# Mutating a nanobody against a BrnT family toxin

The target, a BrnT family toxin from Pseudomonadota: MKITFDPHKNARNRQKQGIDLAEIEAVFYDPYAITIEDLDHDEERFVTIGQDHLGRVVIVAYHYRGNHELRVISARTAQRHERQHDEQEAHHARTR

The starting nanobody, numbered sequentially along its chain: QVQLQESGGGSVQAGGSLKLSCAASGRTSSIFNMGWFRQAPGQDREFVATINKGGNTNYADSVKGRFTISRDNAKNTGYLQMNSLKPEDTAVYYCAALGRDYDSDPGISLYWGQGTQVTVSS

The two are predicted to dock like this:
């Protein structure tokens, strides 16, 4: 699976959220990650919440391009109310 | 800011039925997706069903034909009708919702209920 993103959106995401979209691949391999389909857009869109390589709980918005590509739109750390009950202990997002 | 409260859980014998409710309060006009997840002891939380504002649904294969998700947008409430229940349906069922949150990027916030226990005896 190839992960892609718009470099201009990544620059804004790094500035605003402290997350580099090139570095969130681990979220998609988190066995406890939860994915929800967002059907309110012209194209099919998904939201996945899971842990990144730094152990931050991250929300990633993306869509598929073809069979083997994920196009990431944005990512941010999850707020406390967005975490599962057993994920609510401190896993600090240092770069918020 | 959305709060979700599940109800309707309980114990039932195999083959029986239960209907779960998920009442939303707060900024409920922002909700565009509602869904149900479940977690059995010692298992990962698994997807059960989702429904959008337009009524489009998606189901896990393990529940297709037995469970029906619905929503009443006027009451800001989602429902999960569970028929032909099996012991393997035993779990805590969690309501979830996606809402528009224009103060966050990408403008989406995720909300969880506290869960309701469903127990199916053989």
């Amino acid at each position: 699976m190839k992960i892609t993103f718009d470099p201009h959106k990544n620059a804004r995401n790094r500035q605003k959220q402290g997350i580099d979209l090139a570095e969130i691949e681990a979220v998609f391999y988190d066995p406890y990650a939860i994915t929800i389909e967002d059907l309110d857009h012209d194209e099919e869109r998904f939201v996945t919440i899971g842990q990144d390589h730094l152990g931050r709980v991250v929300i990633v918005a993306y869509h598929y391009r073809g069979n083997h590509e994920l196009r990431v739109i944005s990512a941010r750390t999850a707020q406390r109310h967005e975490r599962q009950h057993d994920e609510q202990e401190a896993h600090h997002a240092r770069t918020r | 800011q959305v709060q979700l409260q599940e109800s309707g859980g309980g114990s039932v014998q195999a083959g029986g039925s239960l209907k779960l409710s998920c009442a939303a309060s707060g900024r409920t006009s922002s909700i565009f997706n509602m869904g149900w997840f479940r977690q059995a002891p010692g298992q990962d939380r698994e997807f059960v069903a989702t429904i959008n504002k337009g009524g489009n649904t998606n189901y896990a294969d393990s529940v297709k034909g037995r469970f029906t998700i619905s929503r009443d947008n006027a009451k800001n409430t989602g429902y999960l009708q569970m028929n032909s229940l099996k012991p393997e349906d035993t779990a805590v069922y969690y309501c979830a919702a996606l809402g528009r949150d224009y103060d966050s990027d990408p403008g989406i916030s995720l909300y969880w209920g506290q869960g309701t226990q469903v127990t199916v005896s053989s």

All structures and binding effects described here were predicted by computation, and none were measured.

## CDR3 and its neighbouring loops

The first candidate, T50->W/N52->Q/P106->Y, was predicted to engage the target less well than the starting design, which remained the incumbent. In CDR2, T50 had made no stable contact and N52 had rested against target L39, while P106 in CDR3 had packed on target A61. All three side chains grew, so crowding was plausible, but the variant had no reliable pose to show it.

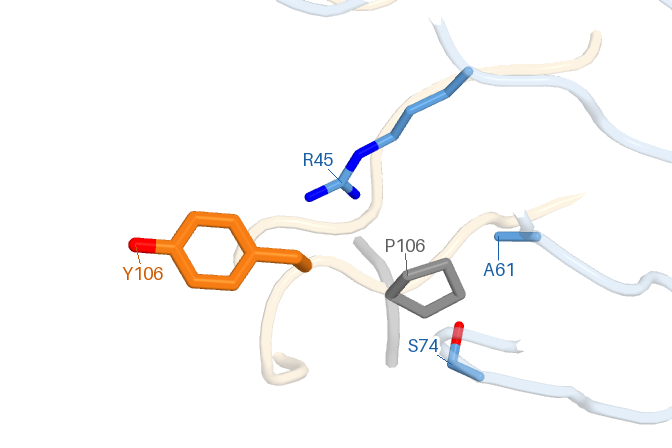
P106->Y near target R45, A61 and S74, with the old side chain gray, the new one orange and target residues blue. In every panel, a dashed line is a polar contact in that particular model; the discussion ignores those that don't recur across predictions.

The binder was next altered by D105->Q, and its modelled grip loosened. D105 in CDR3 had made a backbone hydrogen bond to target R76. Glutamine has the same backbone, so the side chain's lost charge or added length was the likelier cause, although the new contacts were unresolved.

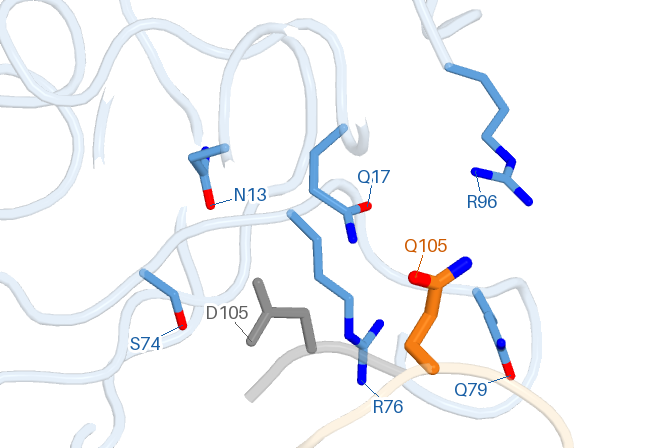
D105->Q laid onto the earlier design's pose, with target Q17, S74 and R76.

In the N33->L/P106->L/S109->K variant, predicted recognition was poorer. N33 in CDR1 had hydrogen-bonded to the backbone of target E37, and S109 in CDR3 to target H81 and E82. Leucine's side chain cannot hydrogen-bond, lysine is much longer than serine, and the proline against target A61 was gone too. No dependable pose emerged, and the three effects could not be separated.

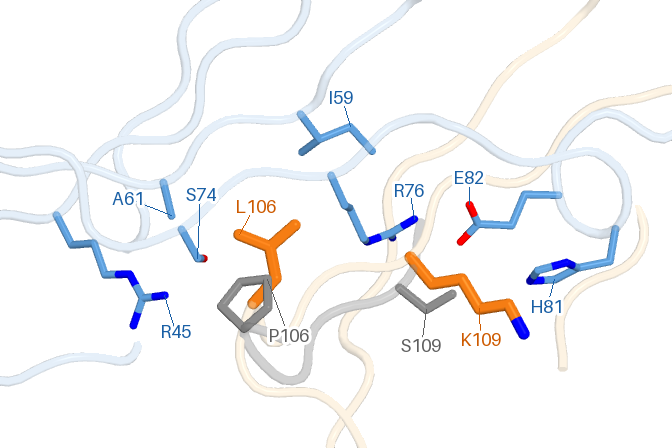
P106->L/S109->K, with target A61, R76, H81 and E82.

Set against the incumbent, L110->Y underperformed in the predictions. L110 in CDR3 had packed on target I49 and E82 and bonded to E82 through its backbone. A long, hydroxyl-tipped ring may have fitted this spot less well than leucine, though its placement was uncertain.

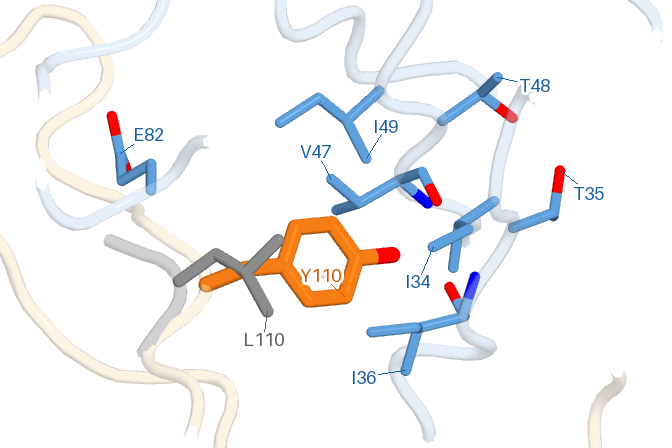
L110->Y laid onto the earlier design's pose, with target I36, I49 and E82.

The D105->E variant's predicted engagement held about steady, and the incumbent stayed. Whether the backbone bond to target R76 survived was unclear. Glutamate is about as long as glutamine but keeps aspartate's charge, which suggested that an acid was useful on this part of the loop, near the target's arginine.

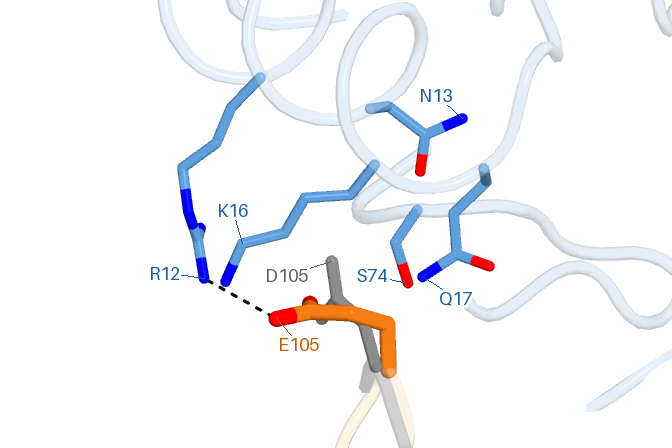
D105->E, with target R12, K16, Q17 and S74.

With N58->S/D105->Y/L110->N, the binder's computed grip weakened. N58 in CDR2 had only grazed target E37. The other two mutations removed the acid near target R76 and made the leucine against target I49 polar. Either could have been costly, but the variant was not placed well enough to tell.

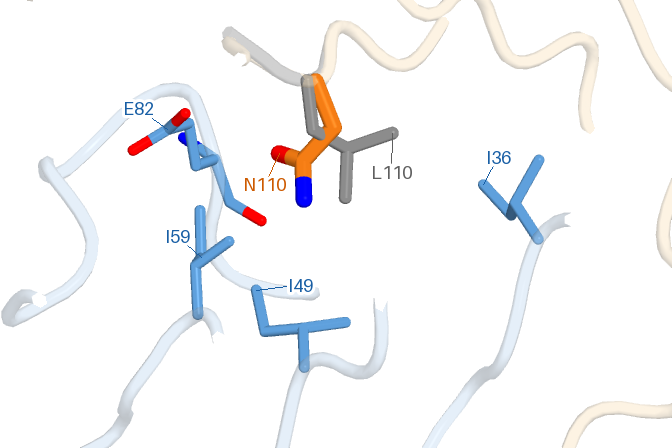
L110->N laid onto the earlier design's pose, with target I36, I49 and E82.

## Around the target's E37 to H41 stretch

Recognition was predicted to be poorer in the R100->W variant. R100 in CDR3 had formed salt bridges with target D38 and D40 and also packed on D40. The tryptophan's position was unresolved, but a neutral ring could not have supplied the positive charge that suits two neighbouring carboxylates.

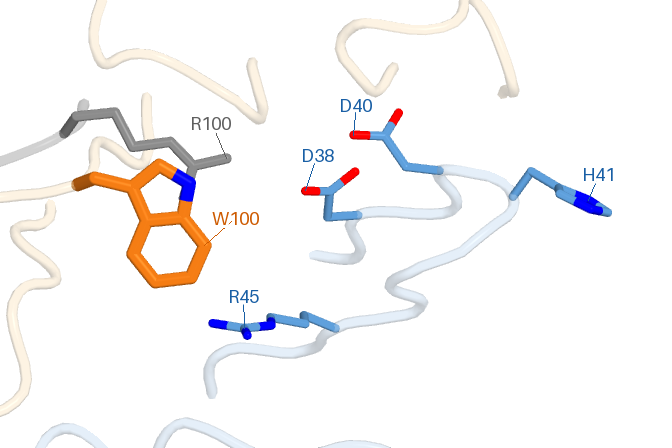
R100->W, with target D38, D40 and H41.

N56->F roughly matched the incumbent in predicted binding and was not kept. N56 in CDR2 had brushed target L39, whereas the phenylalanine packed on target H41. The new contact brought no clear benefit, perhaps because this loop lay at the rim of the interface.

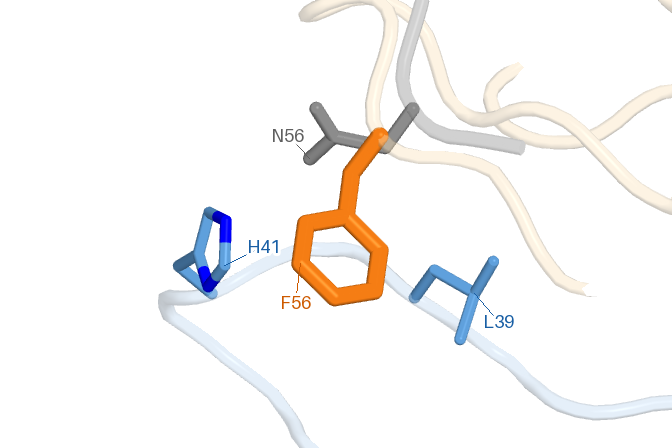
N56->F, with target L39 and H41.

The F32->W/R100->L/D105->S variant's modelled engagement faded. F32 in CDR1 had lain against target D38 and D40, the same pair that R100 bridged. This candidate enlarged that ring and removed the charges at both 100 and 105. The lost charges fitted the earlier results, but no trustworthy pose was obtained and no single mutation could be blamed.

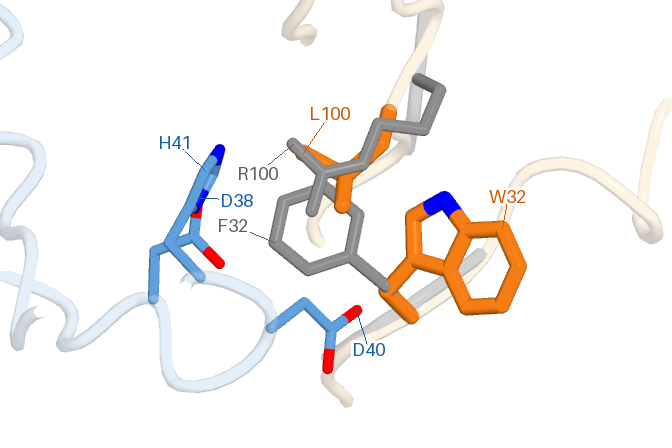
F32->W/R100->L laid onto the earlier design's pose, with target D38, D40 and H41.

Back in the middle of CDR3, P106->A slackened the predicted grip. The proline had packed on target A61, and the alanine's contacts could not be established. Since a small replacement also fared poorly, bulk was an incomplete explanation for the earlier tyrosine and leucine candidates. Proline's ring probably provided both a packing surface and a restraint on the loop.

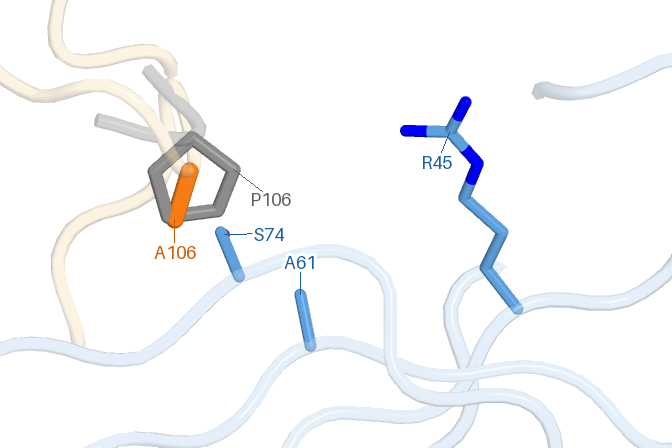
P106->A, with target R45, A61 and S74.

In the R100->Y variant, computed recognition declined. Tyrosine can donate a hydrogen bond, but it has no positive charge to replace the salt bridges to target D38 and D40. Like tryptophan, it gave no reliable pose.

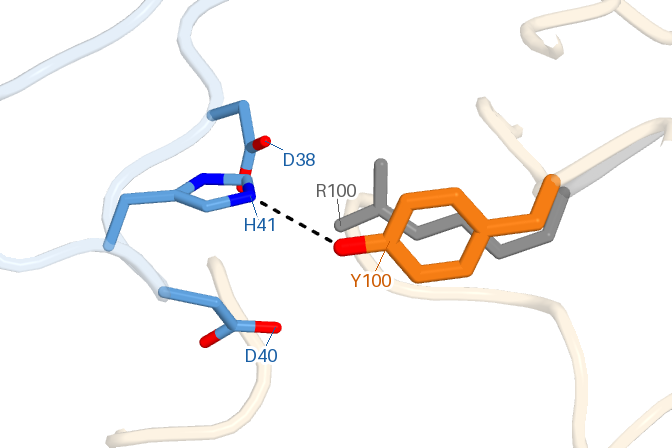
R100->Y, with target D38, D40 and H41.

R100->K stood about level with the incumbent in the predictions, and arginine was retained. Salt bridges from the lysine to target D38 and D40 could not be confirmed. Still, it was the only replacement that kept the charge and the only one that held its ground, so charge appeared to matter more here than arginine's exact shape.

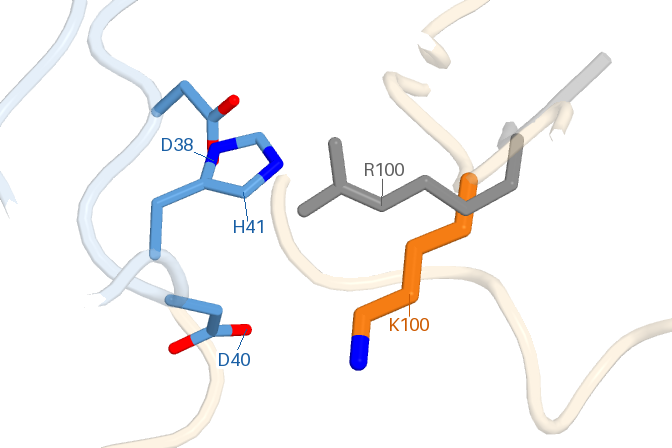
R100->K, with target D38, D40 and H41.

The N33->T variant's expected engagement remained much the same, leaving the incumbent in place. The hydrogen bond to the backbone of target E37 gave way to faint contacts with target I36, E37 and L39. That bond therefore seemed dispensable.

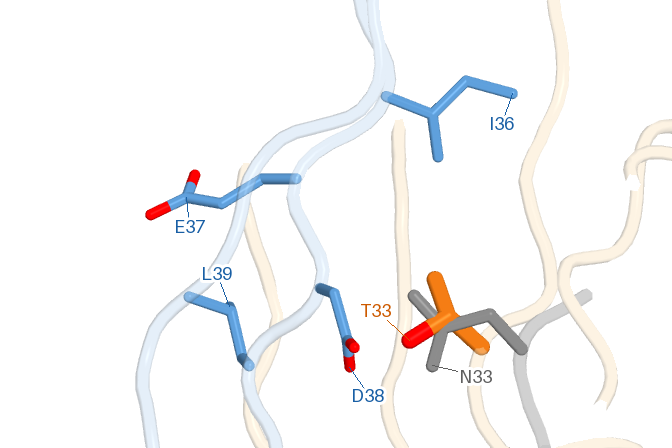
N33->T, with target I36, E37, D38 and L39.

## The hydrophobic face of the target's strands

The mutations N52->T/L98->M/D105->T loosened the binder's modelled hold. N52 had touched target L39, and L98 in CDR3 had packed on target I36. Methionine kept position 98 hydrophobic but more flexible, while threonine again removed the acid at 105. With the pose uncertain and three changes made together, this said little about position 98 itself.

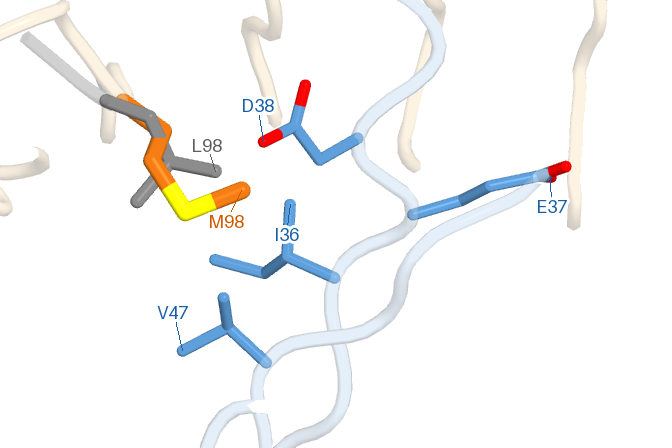
L98->M, with target I36, E37, D38 and V47.

In the I108->V variant, predicted recognition was better, and it became the incumbent. The CDR3 valine kept the isoleucine's packing on target V47 and its backbone bond to target R76. The gains appeared nearby, where binder D105 added a hydrogen bond to target S74 and binder P106 added packing on target I59 and V60. Removing one methyl group may have let the loop settle closer to the strands.

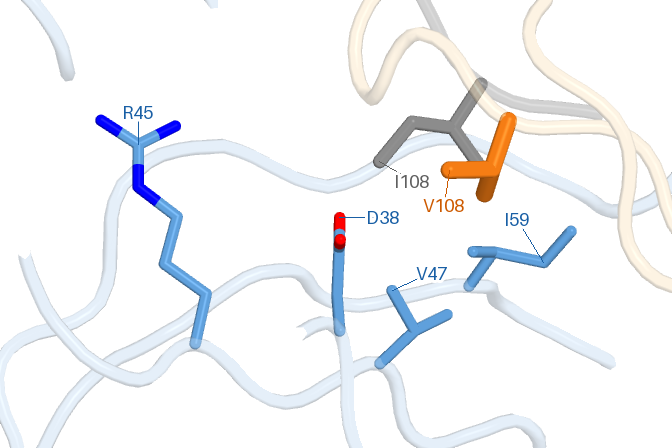
I108->V, with target D38, V47 and I59.

Against this new incumbent, V108->W fell far behind in predicted binding. The valine had fitted against target V47 while its backbone bonded to target R76, and no credible pose was found with tryptophan. A site that preferred valine to isoleucine probably had no room for a double ring.

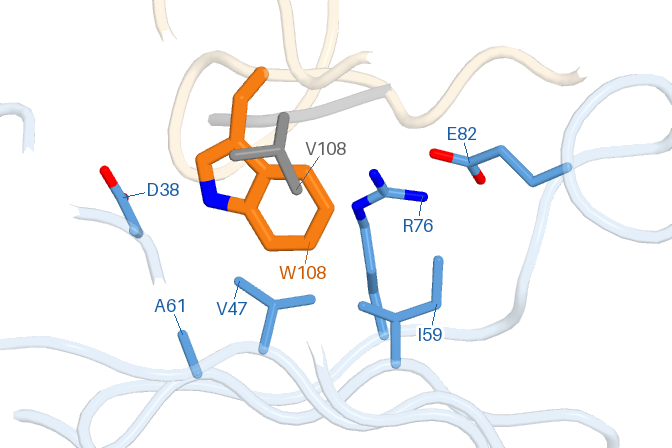
V108->W, with target V47, I59, A61 and R76.

The L98->F variant's predicted engagement intensified greatly, and it took over as incumbent with V108 retained. Leucine had packed on target I36, whereas phenylalanine reached both I34 and I36. The broad ring presumably covered more of this hydrophobic strand surface, outweighing the loss of packing between binder W112 and target E82.

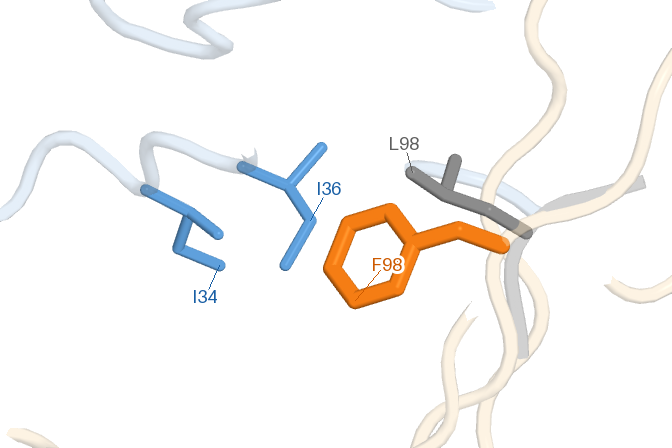
L98->F, with target I34 and I36.

The binder was then altered by F98->L/V108->L/S109->D, and its computed grip became far weaker. Position 98 lost target I34, undoing the previous gain. L108 kept the contacts with target V47 and R76, but binder P106 lost target I59 and V60, and binder S104 lost its packing on R76. D109 still bonded to target H81, but put a negative charge beside target E82, formerly serine's hydrogen-bond partner.

Contacts gained by binder N33, R45 and W112, with target E37, I34 and E82 respectively, did not compensate. Each mutation had a plausible cost, though their shares were unknown, and the incumbent stayed.

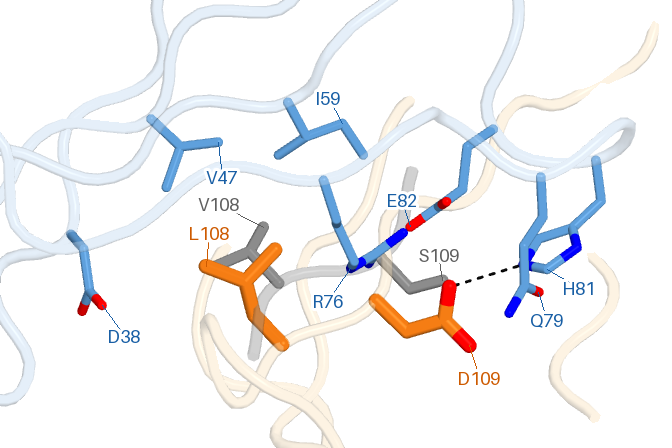
V108->L/S109->D, with target V47, I59, H81 and E82.

In the F32->I/G99->A/Y111->W variant, modelled recognition improved, and all three mutations were kept. F32 had packed on target D38, while I32 packed on target I36, a more natural partner for a hydrophobic side chain. Position 99 made no lasting contact before or after, though alanine may have stiffened CDR3. W111 lay against target H81 as the tyrosine had, and binder W112 regained its packing on target E82. No candidate isolated any of the three, so the credit belonged to the set.

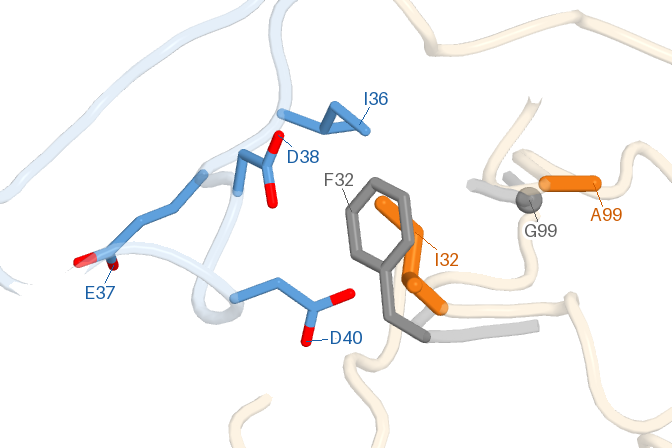
F32->I/G99->A, with target I36, E37, D38 and D40.

## What the target wants from a binder

The best design carried F32->I/L98->F/G99->A/I108->V/Y111->W. Its predicted binding was far better than that of the starting design, and its interface was modelled with moderate confidence.

Its sequence: QVQLQESGGGSVQAGGSLKLSCAASGRTSSIINMGWFRQAPGQDREFVATINKGGNTNYADSVKGRFTISRDNAKNTGYLQMNSLKPEDTAVYYCAAFARDYDSDPGVSLWWGQGTQVTVSS

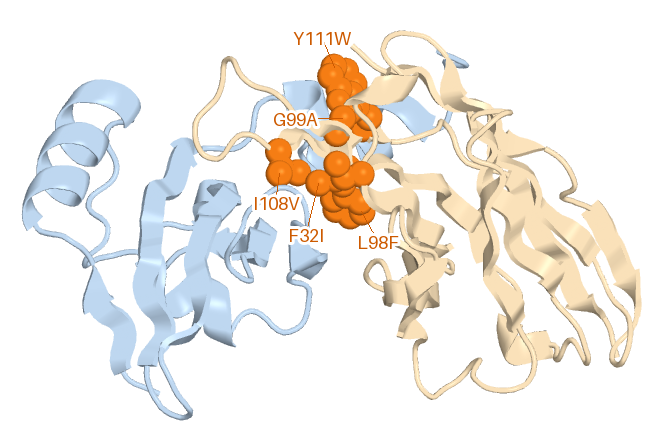
The final complex, with the target pale blue, the binder pale orange and side chains that differ from the start as orange spheres.

The predictions favored hydrophobic cover for target I34, I36 and I49, above all from phenylalanine at binder position 98, which reached all three in the final model. Binder I32, F37, L110 and W112 packed on the same patch. At 108 they favored a small valine against target V47. Proline was preferred at 106, where it packed on target I59 to A61 and S74 to R76. Backbone hydrogen bonds tied binder 106 and 108 to target R76, and binder 110 and 112 to target E82.

Around this core, the predictions favored a positive side chain at binder 100, facing target D38 and D40, and an acid at 105, where aspartate bonded to target S74. Lysine and glutamate were tolerated at those respective positions without a gain. An aromatic ring at binder 111 lay against target H81, and the framework's R45 formed a salt bridge with target E87, though it was never varied.

They disfavored neutral replacements at binder 100 or 105, loss of the proline at 106, tyrosine at 110 and especially tryptophan at 108. An acid at binder 109, beside target E82, also looked best avoided, although it was tried only alongside other mutations.